# Editing a nanobody against a family 104 glycoside hydrolase

The target is a glycoside hydrolase family 104 protein from Hyphomicrobiales.

Target sequence: MDKTVPAGAAILLDFIGDIEAPRGYDVIYGNNQNKLPIPITNMTIGKLIDAQASFTKRFKSSASGRYQFMRATLQDLSRELGLRGTQVFDANLQDRLAFYLLKRRGYDDYVSGKISRAEFGKRLAQEWASLPVLAAVKGAHRDLKRGQSYYAGDPLNKSLVSPEKVEAVLDRVKTAPSGVTSMPVGVPVPQSSTSFWASVFAAIAAFFGGGK

Starting nanobody (the binder, numbered sequentially rather than by an antibody scheme): QVQLQESGGGLVQAGGSLRLSCTTSGFTLSRYSMSWFRQAPGEEREFVGEISWSGSSTRYADSVKGRFTISRDNAKNTFYLQMNSLKTEDTAVYYCARRPAMFSDGDSPLYYDPWGQGTQVTVSS

In silico complex, binder last:
């Protein structure tokens, strides 16, 4: 786990990663990583995105890494965060990108209490089909019960974990020590990974309409 | 609260062009991939195309590739379907829809929420 990911986010990302890719950061869809010339953690992100064009034809999906990033998602992340194609898609980059996705779905609002556990859990279930909704949800085309995949209605879309387990993890996330909190005026920000998170914060401000 | 509204439908001769718009409210458009579907009478909703949340990736159904183009204007909370070289087979109600997830690649309507009310496109011979 990358050291710049807060302790609560690390708990949640480890939970998601263990469901999505239990064999780790080099996994591609269908456990086909042994068919690649080098591990994806040794590829640059630009080289990986290029290779992912062939993964869908060869392996039925472009999903890659611990959090199963799709090609379109990595292209979007690269554009929004200004990622250089020469950055290596190592475990640390995968963790930082996954944390950025959690923030896009309201991680900060959950840990601060602005949104409920059930609401944040629903947003996570929208992101990862393997996660269940935590309460009944009414959609445009279907009603969902607690424990169902957000994408239920196809027999292939099933939750892989109980809603009770997700709730227990989210409670641990909320009570975990914050590594990044409001700092007193005059306290220096640690410089490790500062340039990465500076570009992430600029992108988040653009997404939330907080233009400067 | 979250709303999608299509516009720009109508009657057009075969070989003609139309541009559909989808205006969005109640959510930040730049956070979501957005799609167009269509439905002919007595048929199921059919995937037409999708644009990723940054606009960096597009994909289309084989039946419309090279004729249809999706674009987005996040500043106007709007995304578009430019339809060229229209055929009578393109006659349908066209729907815009939001994809909640960033990593799903399925074309089933089950992966989309919410939906617009639809706009009719009629292509005459």
């Amino acid at each position: 786990m990358d050291k710049t990911v807060p302790a609560g986010a690390a708990i949640l990302l480890d939970f998601i990663g263990d469901i999505e890719a239990p064999r780790g950061y080099d996994v591609i869809y269908g456990n086909n990583q042994n068919k690649l010339p080098i591990p994806i953690t040794n590829m640059t992100i630009g080289k990986l995105i290029d290779a992912q064009a062939s993964f869908t034809k060869r392996f039925k999906s472009s999903a890659s890494g611990r959090y199963q990033f799709m090609r379109a998602t990595l292209q979007d992340l690269s554009r929004e965060l200004g990622l250089r194609g020469t950055q290596v898609f190592d475990a640390n980059l995968q963790d930082r990108l996954a944390f950025y996705l959690l923030k896009r779905r309201g991680y900060d609002d959950y840990v601060s209490g602005k949104i409920s556990r059930a609401e944040f859990g629903k947003r996570l279930a929208q992101e990862w089909a393997s996660l269940p909704v935590l309460a009944a949800v009414k959609g445009a085309h279907r009603d969902l019960k607690r424990g169902q995949s957000y994408y239920a209605g196809d027999p292939l879309n099933k939750s892989l974990v109980s809603p009770e387990k997700v709730e227990a993890v989210l409670d641990r996330v909320k009570t975990a020590p914050s590594g990044v909190t409001s700092m007193p005026v005059g306290v220096p920000v640690p410089q490790s990974s500062t340039s990465f998170w500076a570009s992430v914060f600029a992108a988040i401000a653009a997404f939330f309409g907080g233009g400067k | 609260q979250v709303q999608l509204q299509e516009s720009g439908g109508g009657l057009v001769q075969a070989g003609g062009s139309l541009r559909l718009s989808c205006t969005t409210s109640g959510f930040t458009l730049s956070r979501y991939s957005m799609s167009w579907f269509r439905q002919a009478p007595g048929e199921e909703r059919e995937f037409v195309g999708e644009i990723s949340w940054s606009g960096s990736s597009t994909r289309y159904a084989d039946s419309v590739k090279g004729r249809f183009t999706i674009s987005r204007d996040n500043a106007k909370n709007t995304f578009y379907l430019q339809m060229n070289s229209l055929k009578t087979e393109d006659t349908a109600v066209y729907y815009c829809a939001r994809r909640p997830a960033m990593f799903s690649d399925g074309d089933s309507p089950l992966y989309y929420d919410p939906w617009g009310q639809g706009t009719q496109v009629t292509v005459s011979s």

Every structure and binding outcome described here is a computational prediction, not a measurement.

## Y32W+W53R+D113I

Q: The starting design is the current lead. What happens with Y32W+W53R+D113I, in its binding loops CDR1, CDR2 and CDR3 respectively?

A: Predicted affinity is far lower. In the current lead, Y32 rests against target R105, W53 nestles among target D76, L77, E80 and R104, and D113 hydrogen-bonds to target A140 and Y150. The candidate cannot be placed reliably on the target, and no single edit can be blamed.

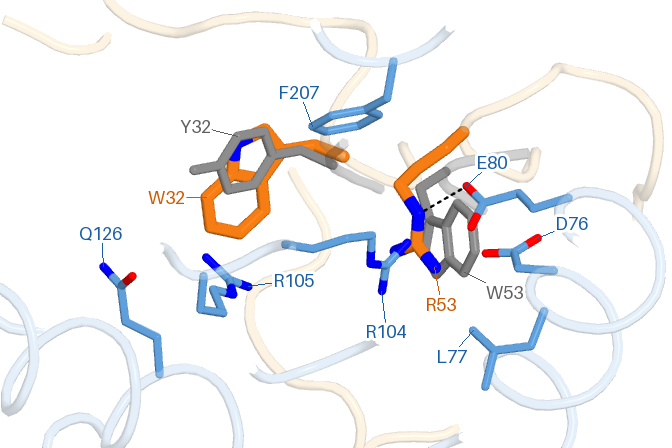
W53R and Y32W near target D76, E80, R104 and R105, with old side chains gray, new ones orange and target residues blue. Here and below, any dashes link polar atoms that lie close in one sampled model; the discussion ignores those that don't recur across predictions.

## S54N

Q: How does S54N, a somewhat larger polar residue in CDR2, fare?

A: It is predicted to bind worse. Binder S54 hydrogen-bonds to target D76 through its hydroxyl and to D76 and R79 through its backbone. Asparagine only grazes this helix, suggesting that the amide is too big for the serine's place.

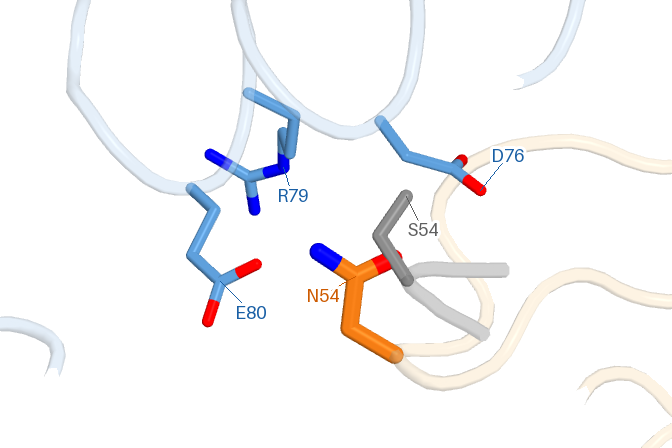
S54N beside target D76, R79 and E80.

## G55A

Q: What does adding a methyl group to CDR2 through G55A do?

A: Predicted affinity is about the same. Alanine gains a backbone hydrogen bond to target R79, which glycine only brushes, but binder D113 loses its bond to target A140. Such shifts may cancel, and the edit is not kept.

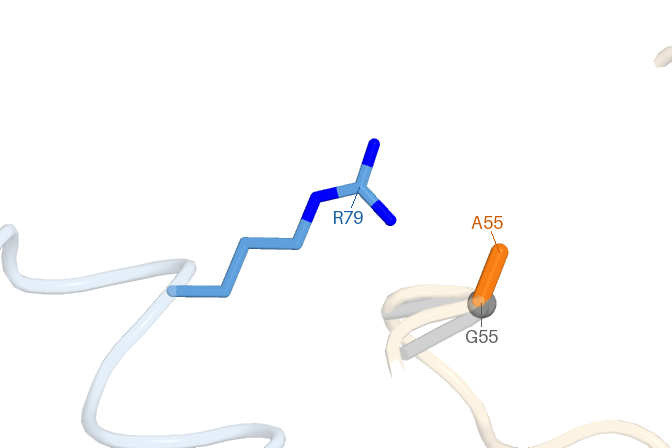
G55A next to target R79.

## L110R+Y111I

Q: What follows from changing neighbouring CDR3 residues with L110R+Y111I?

A: The pair is predicted to destabilize the complex. Binder R110 lies against target H141 and D154, but I111 gives up tyrosine's packing with target Y151 and N157 and its hydrogen bond to N157. Some CDR2 bonds to target D76 also disappear, so the cost may be spread out.

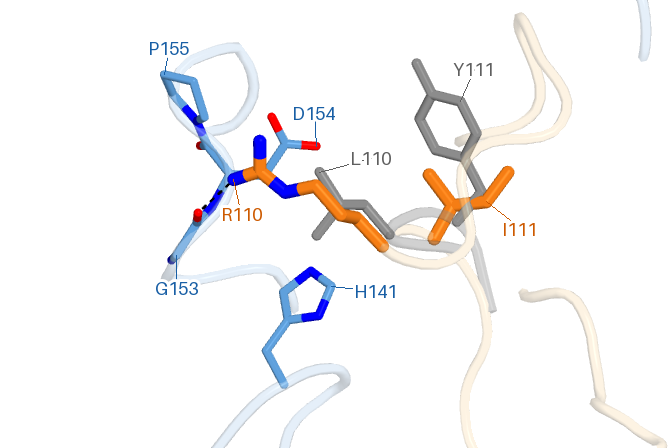
L110R+Y111I near target H141, G153 and D154, with the old binder overlaid on the new pose.

## Y111F

Q: Does it matter if Y111F removes only the hydroxyl of this CDR3 tyrosine?

A: Yes, predicted affinity is lower. The ring still meets target Y151 and N157 but cannot hydrogen-bond to N157. That bond probably helps in the current lead, although binder W53, S54 and D113 also lose bonds.

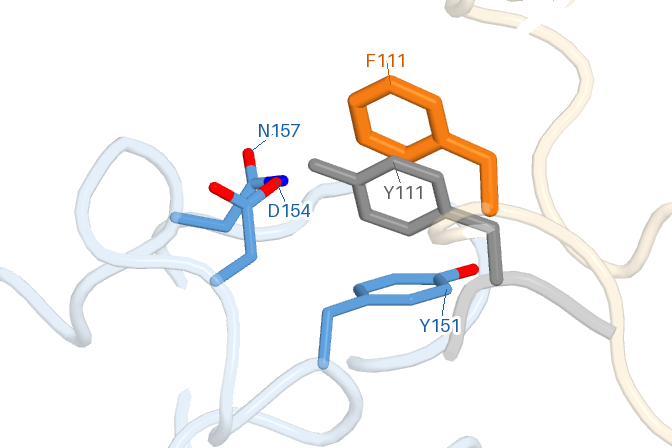
Y111F with target Y151, D154 and N157.

## R31G+Y32R+F103S

Q: How does R31G+Y32R+F103S, spanning CDR1 and CDR3, compare?

A: This candidate is predicted to bind far worse. In the current lead, R31 leans on target F207 and F208, Y32 on target R105, and F103 on target E127 and W128. Losing aromatic surface and placing arginine near target R105 could both hurt, but there is no dependable pose to check.

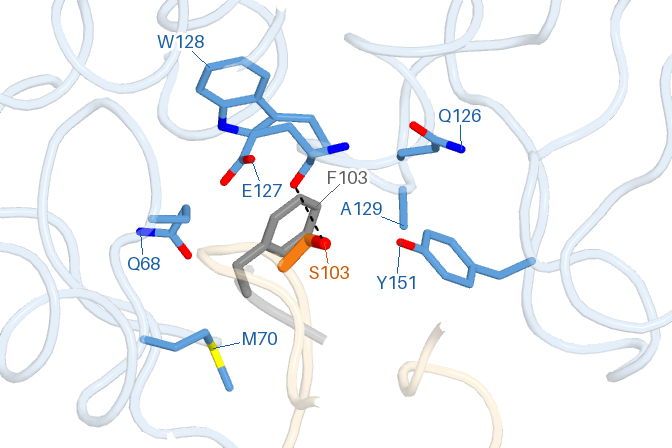
F103S amid target M70, E127 and W128.

## T28I+W53K

Q: What is the effect of T28I+W53K, in CDR1 and CDR2?

A: It is predicted to destabilize the complex greatly, leaving the pose uncertain. Binder T28 has no lasting target contact here, so suspicion falls on W53K. A thin, charged lysine is probably a poor substitute for a broad ring beside target L77 and R104.

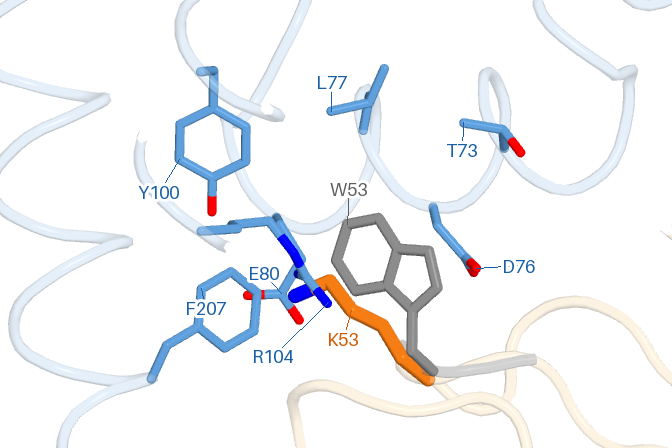
W53K overlaid on the earlier design's pose, near target D76, L77, E80 and R104.

## R31G+M102H+S108R

Q: Where does R31G+M102H+S108R, one CDR1 edit and two in CDR3, take the design?

A: It is predicted to bind better and becomes the current lead. Binder H102 keeps methionine's packing and backbone bonds, while its polar ring adds hydrogen bonds to target R104, R105 and E127. Binder R108 forms a salt bridge with target D154, where serine had no steady partner. Binder G31 gives up packing on target F207 and F208 but adds a backbone bond to R105. Any of these edits may contribute.

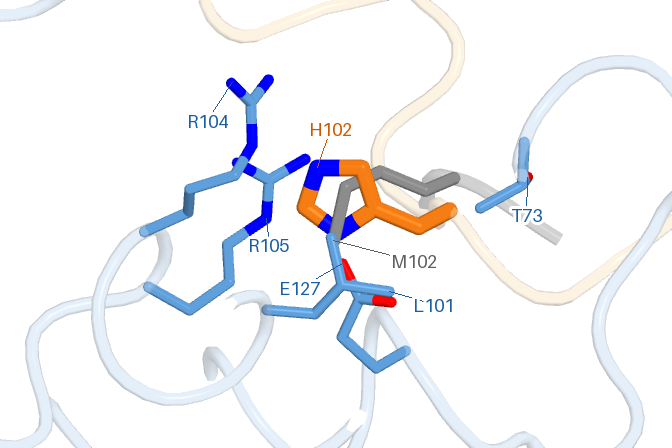
M102H among target T73, L101, R104, R105 and E127.

## W53H+G55Q+Y112S

Q: What comes of W53H+G55Q+Y112S, in CDR2 and CDR3?

A: Predicted affinity is far lower, and no trustworthy pose emerges. Binder G55 and Y112 hardly reach the target, whereas W53 presses against target D76, L77 and R104. Tryptophan's loss is again a plausible cause, though the other edits could disturb loop shape.

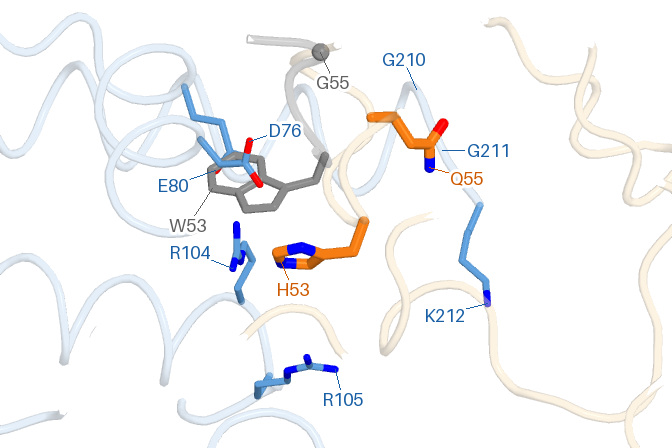
W53H and G55Q near target D76, E80 and R104.

## G31Y+S56Q

Q: How do the larger side chains of G31Y+S56Q do in CDR1 and CDR2?

A: The candidate is predicted to bind worse. Binder Y31 packs against target R104 but loses the backbone bond to R105. Binder Q56 lacks serine's hydrogen bonds to target D76, and binder W53 and S54 lose their backbone bonds to that aspartate too. The larger residues may loosen a close fit.

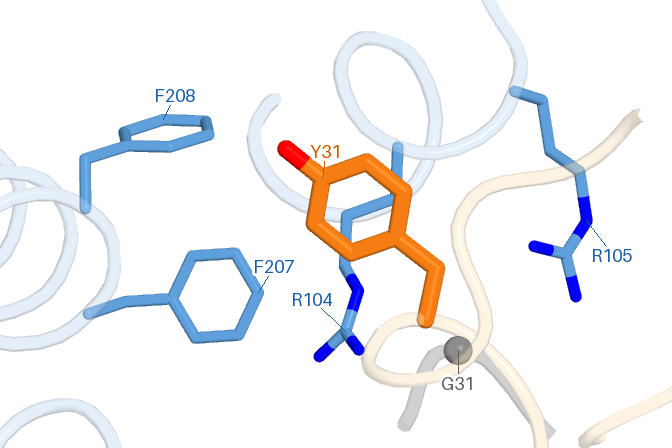
G31Y with target R104, R105, F207 and F208.

## D105E+Y111M

Q: In CDR3, D105E+Y111M lengthens an acid and swaps a ring for a flexible chain. What results?

A: The pair is predicted to stabilize the complex and joins the current lead. Like aspartate, binder E105 hydrogen-bonds to target S61 and S62 and touches M70. Binder M111 retains packing on target Y151; the tyrosine had already lost its bond to target N157, so its hydroxyl may have become dispensable. Binder R108 now reaches target L156, but the contacts do not clearly explain the gain.

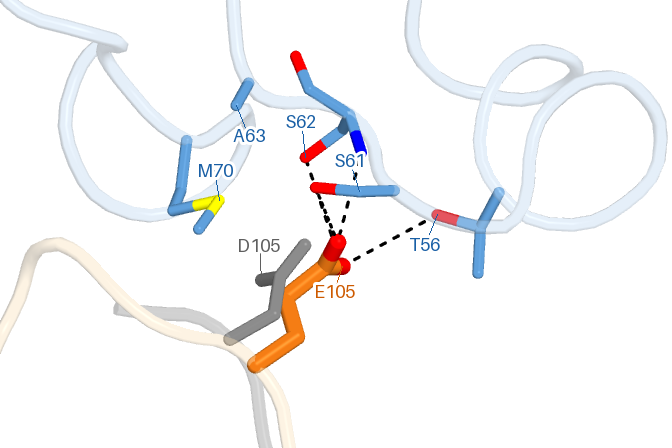
D105E beside target S61, S62 and M70.

## A101S

Q: What does adding a hydroxyl to CDR3 with A101S change?

A: Predicted affinity is higher, and this candidate becomes the current lead. Alanine only skims target Q126, E127 and Y151, while serine settles against E127 and hydrogen-bonds to its backbone. The likely benefit is a new polar contact for very little added bulk.

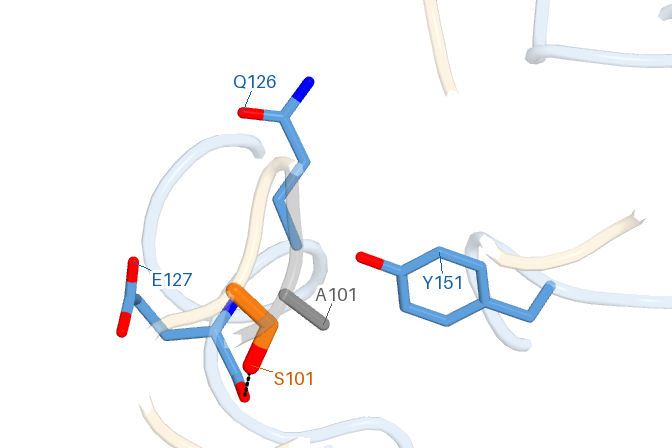
A101S with target Q126, E127 and Y151.

## H102K+E105D

Q: What if H102K+E105D puts lysine in CDR3 and restores the original aspartate?

A: The result is predicted to bind worse. Binder K102 makes a salt bridge with target E127, but its positive charge sits near target R104 and R105, to which histidine hydrogen-bonded. Repulsion may outweigh the bridge. The shorter binder D105 also misses target S61, so either edit could be responsible.

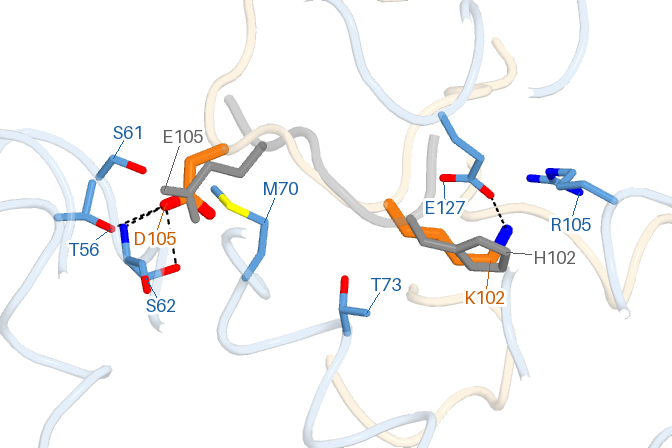
H102K+E105D near target S61, S62, R105 and E127.

## G31D+D113L

Q: G31D+D113L adds an acid to CDR1 and removes one from CDR3. How does that turn out?

A: It is predicted to destabilize the complex severely. Binder D31 keeps the backbone bonds to target R104 and R105. Binder L113 still touches target A140 and Y150 but cannot hydrogen-bond to Y150, and binder S56 and P109 lose bonds to target D76 and H141, respectively. These losses may contribute, but do not obviously account for so large a drop.

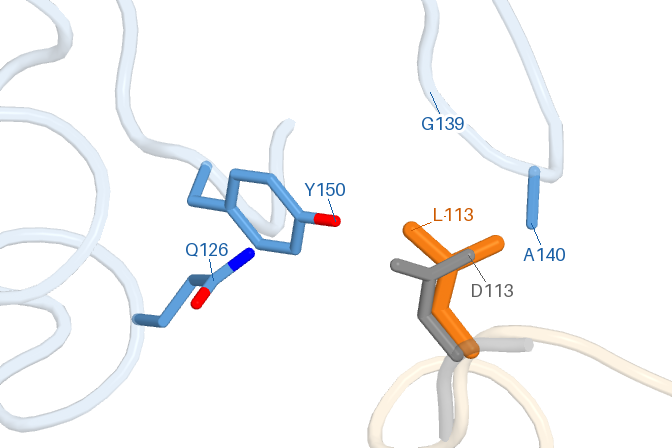
D113L beside target A140 and Y150.

## G31D+P100L

Q: How about G31D+P100L, pairing the same CDR1 edit with another in CDR3?

A: Predicted affinity is lower. Binder D31 now forms a salt bridge with target R104, and binder L100 spreads onto target Y150 and Y151. However, proline's backbone bond to target R105 vanishes, and binder H102 loses some contacts. Proline's rigidity may hold CDR3 in shape, though it is never changed alone.

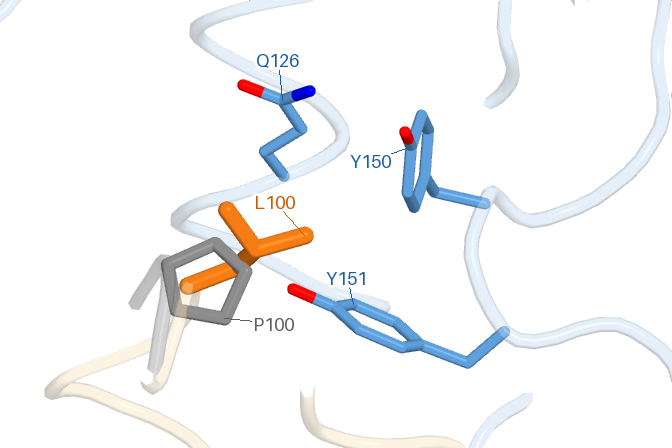
P100L with target Q126, Y150 and Y151.

## T28N+P109S

Q: What do the polar replacements T28N+P109S do in CDR1 and CDR3?

A: They leave predicted affinity essentially unchanged and are not carried forward. Binder N28 adds a hydrogen bond to the backbone of target F207, and binder S109 preserves the backbone bond to target H141. Bonds lost at binder S56 and H102 may offset the addition.

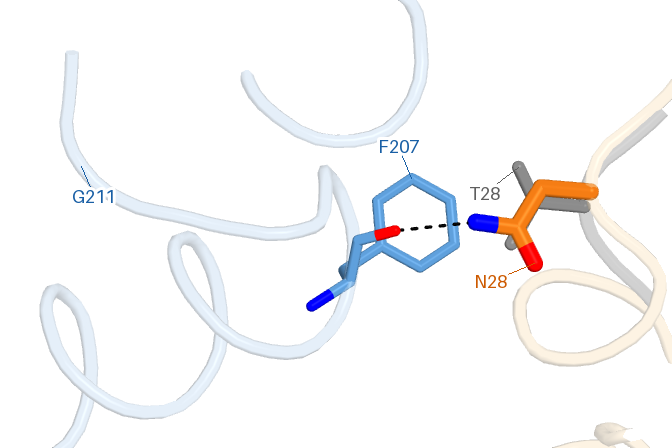
T28N near target F207 and G211.

## F103Y

Q: Does F103Y, adding a hydroxyl to a CDR3 ring, make a difference?

A: The candidate is predicted to bind about equally well, so the current lead stays. Either ring sits among target Y67, F69, L101, E127 and W128. The hydroxyl seems to fit without gaining a hydrogen bond to the target.

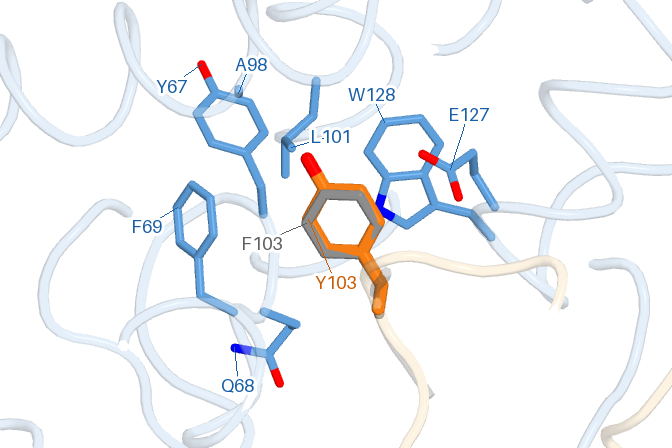
F103Y among target Y67, F69, L101, E127 and W128.

## The resulting design and what the target favors

The best design carries R31G+A101S+M102H+D105E+S108R+Y111M and is predicted to bind far better than the starting nanobody, with a confidently modelled interface.

Final sequence: QVQLQESGGGLVQAGGSLRLSCTTSGFTLSGYSMSWFRQAPGEEREFVGEISWSGSSTRYADSVKGRFTISRDNAKNTFYLQMNSLKTEDTAVYYCARRPSHFSEGDRPLMYDPWGQGTQVTVSS

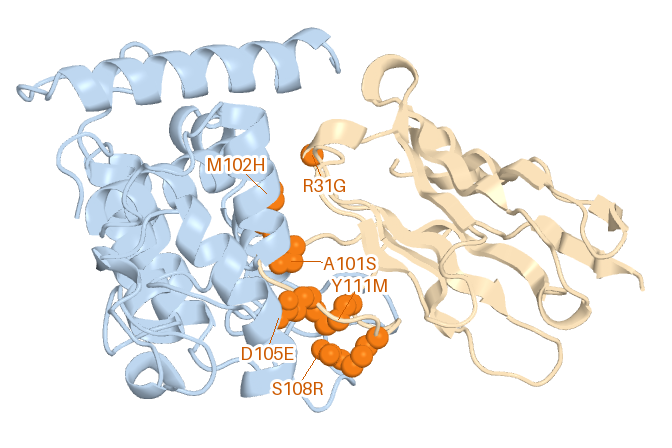
The whole final complex, with the target pale blue, the binder pale orange and side chains that differ from the start as orange spheres.

In CDR2, the predictions favor a large aromatic residue surrounded by small hydrogen-bonding ones. Binder W53 covers target T73, L77, L101 and R104, while binder S52, S54 and S56 converge on target D76. In CDR1, the backbone of G31 bonds to target R104 and R105, with binder Y32 lying against the latter.

In CDR3, they favor proline at 100, a small hydroxyl at 101 for the backbone of target E127, and histidine at 102 amid the mixed charges of target R104, R105 and E127. Binder position 103 accepts phenylalanine or tyrosine. Further along, the favored binder has glutamate at 105 for target S61 and S62, arginine at 108 for target D154, methionine at 111 against target Y151, and aspartate at 113 for target Y150. Of the retained edits, only A101S shows its predicted benefit in isolation.

The predictions argue against enlarging binder S54 or S56, placing positive charge at 102, or losing the packing at 111. Candidates that replace binder Y32, W53, P100 or D113, or strip the ring from 103, also have lower predicted affinity. Most of these warnings come from combined edits, so they mark positions to treat with care rather than proven individual causes.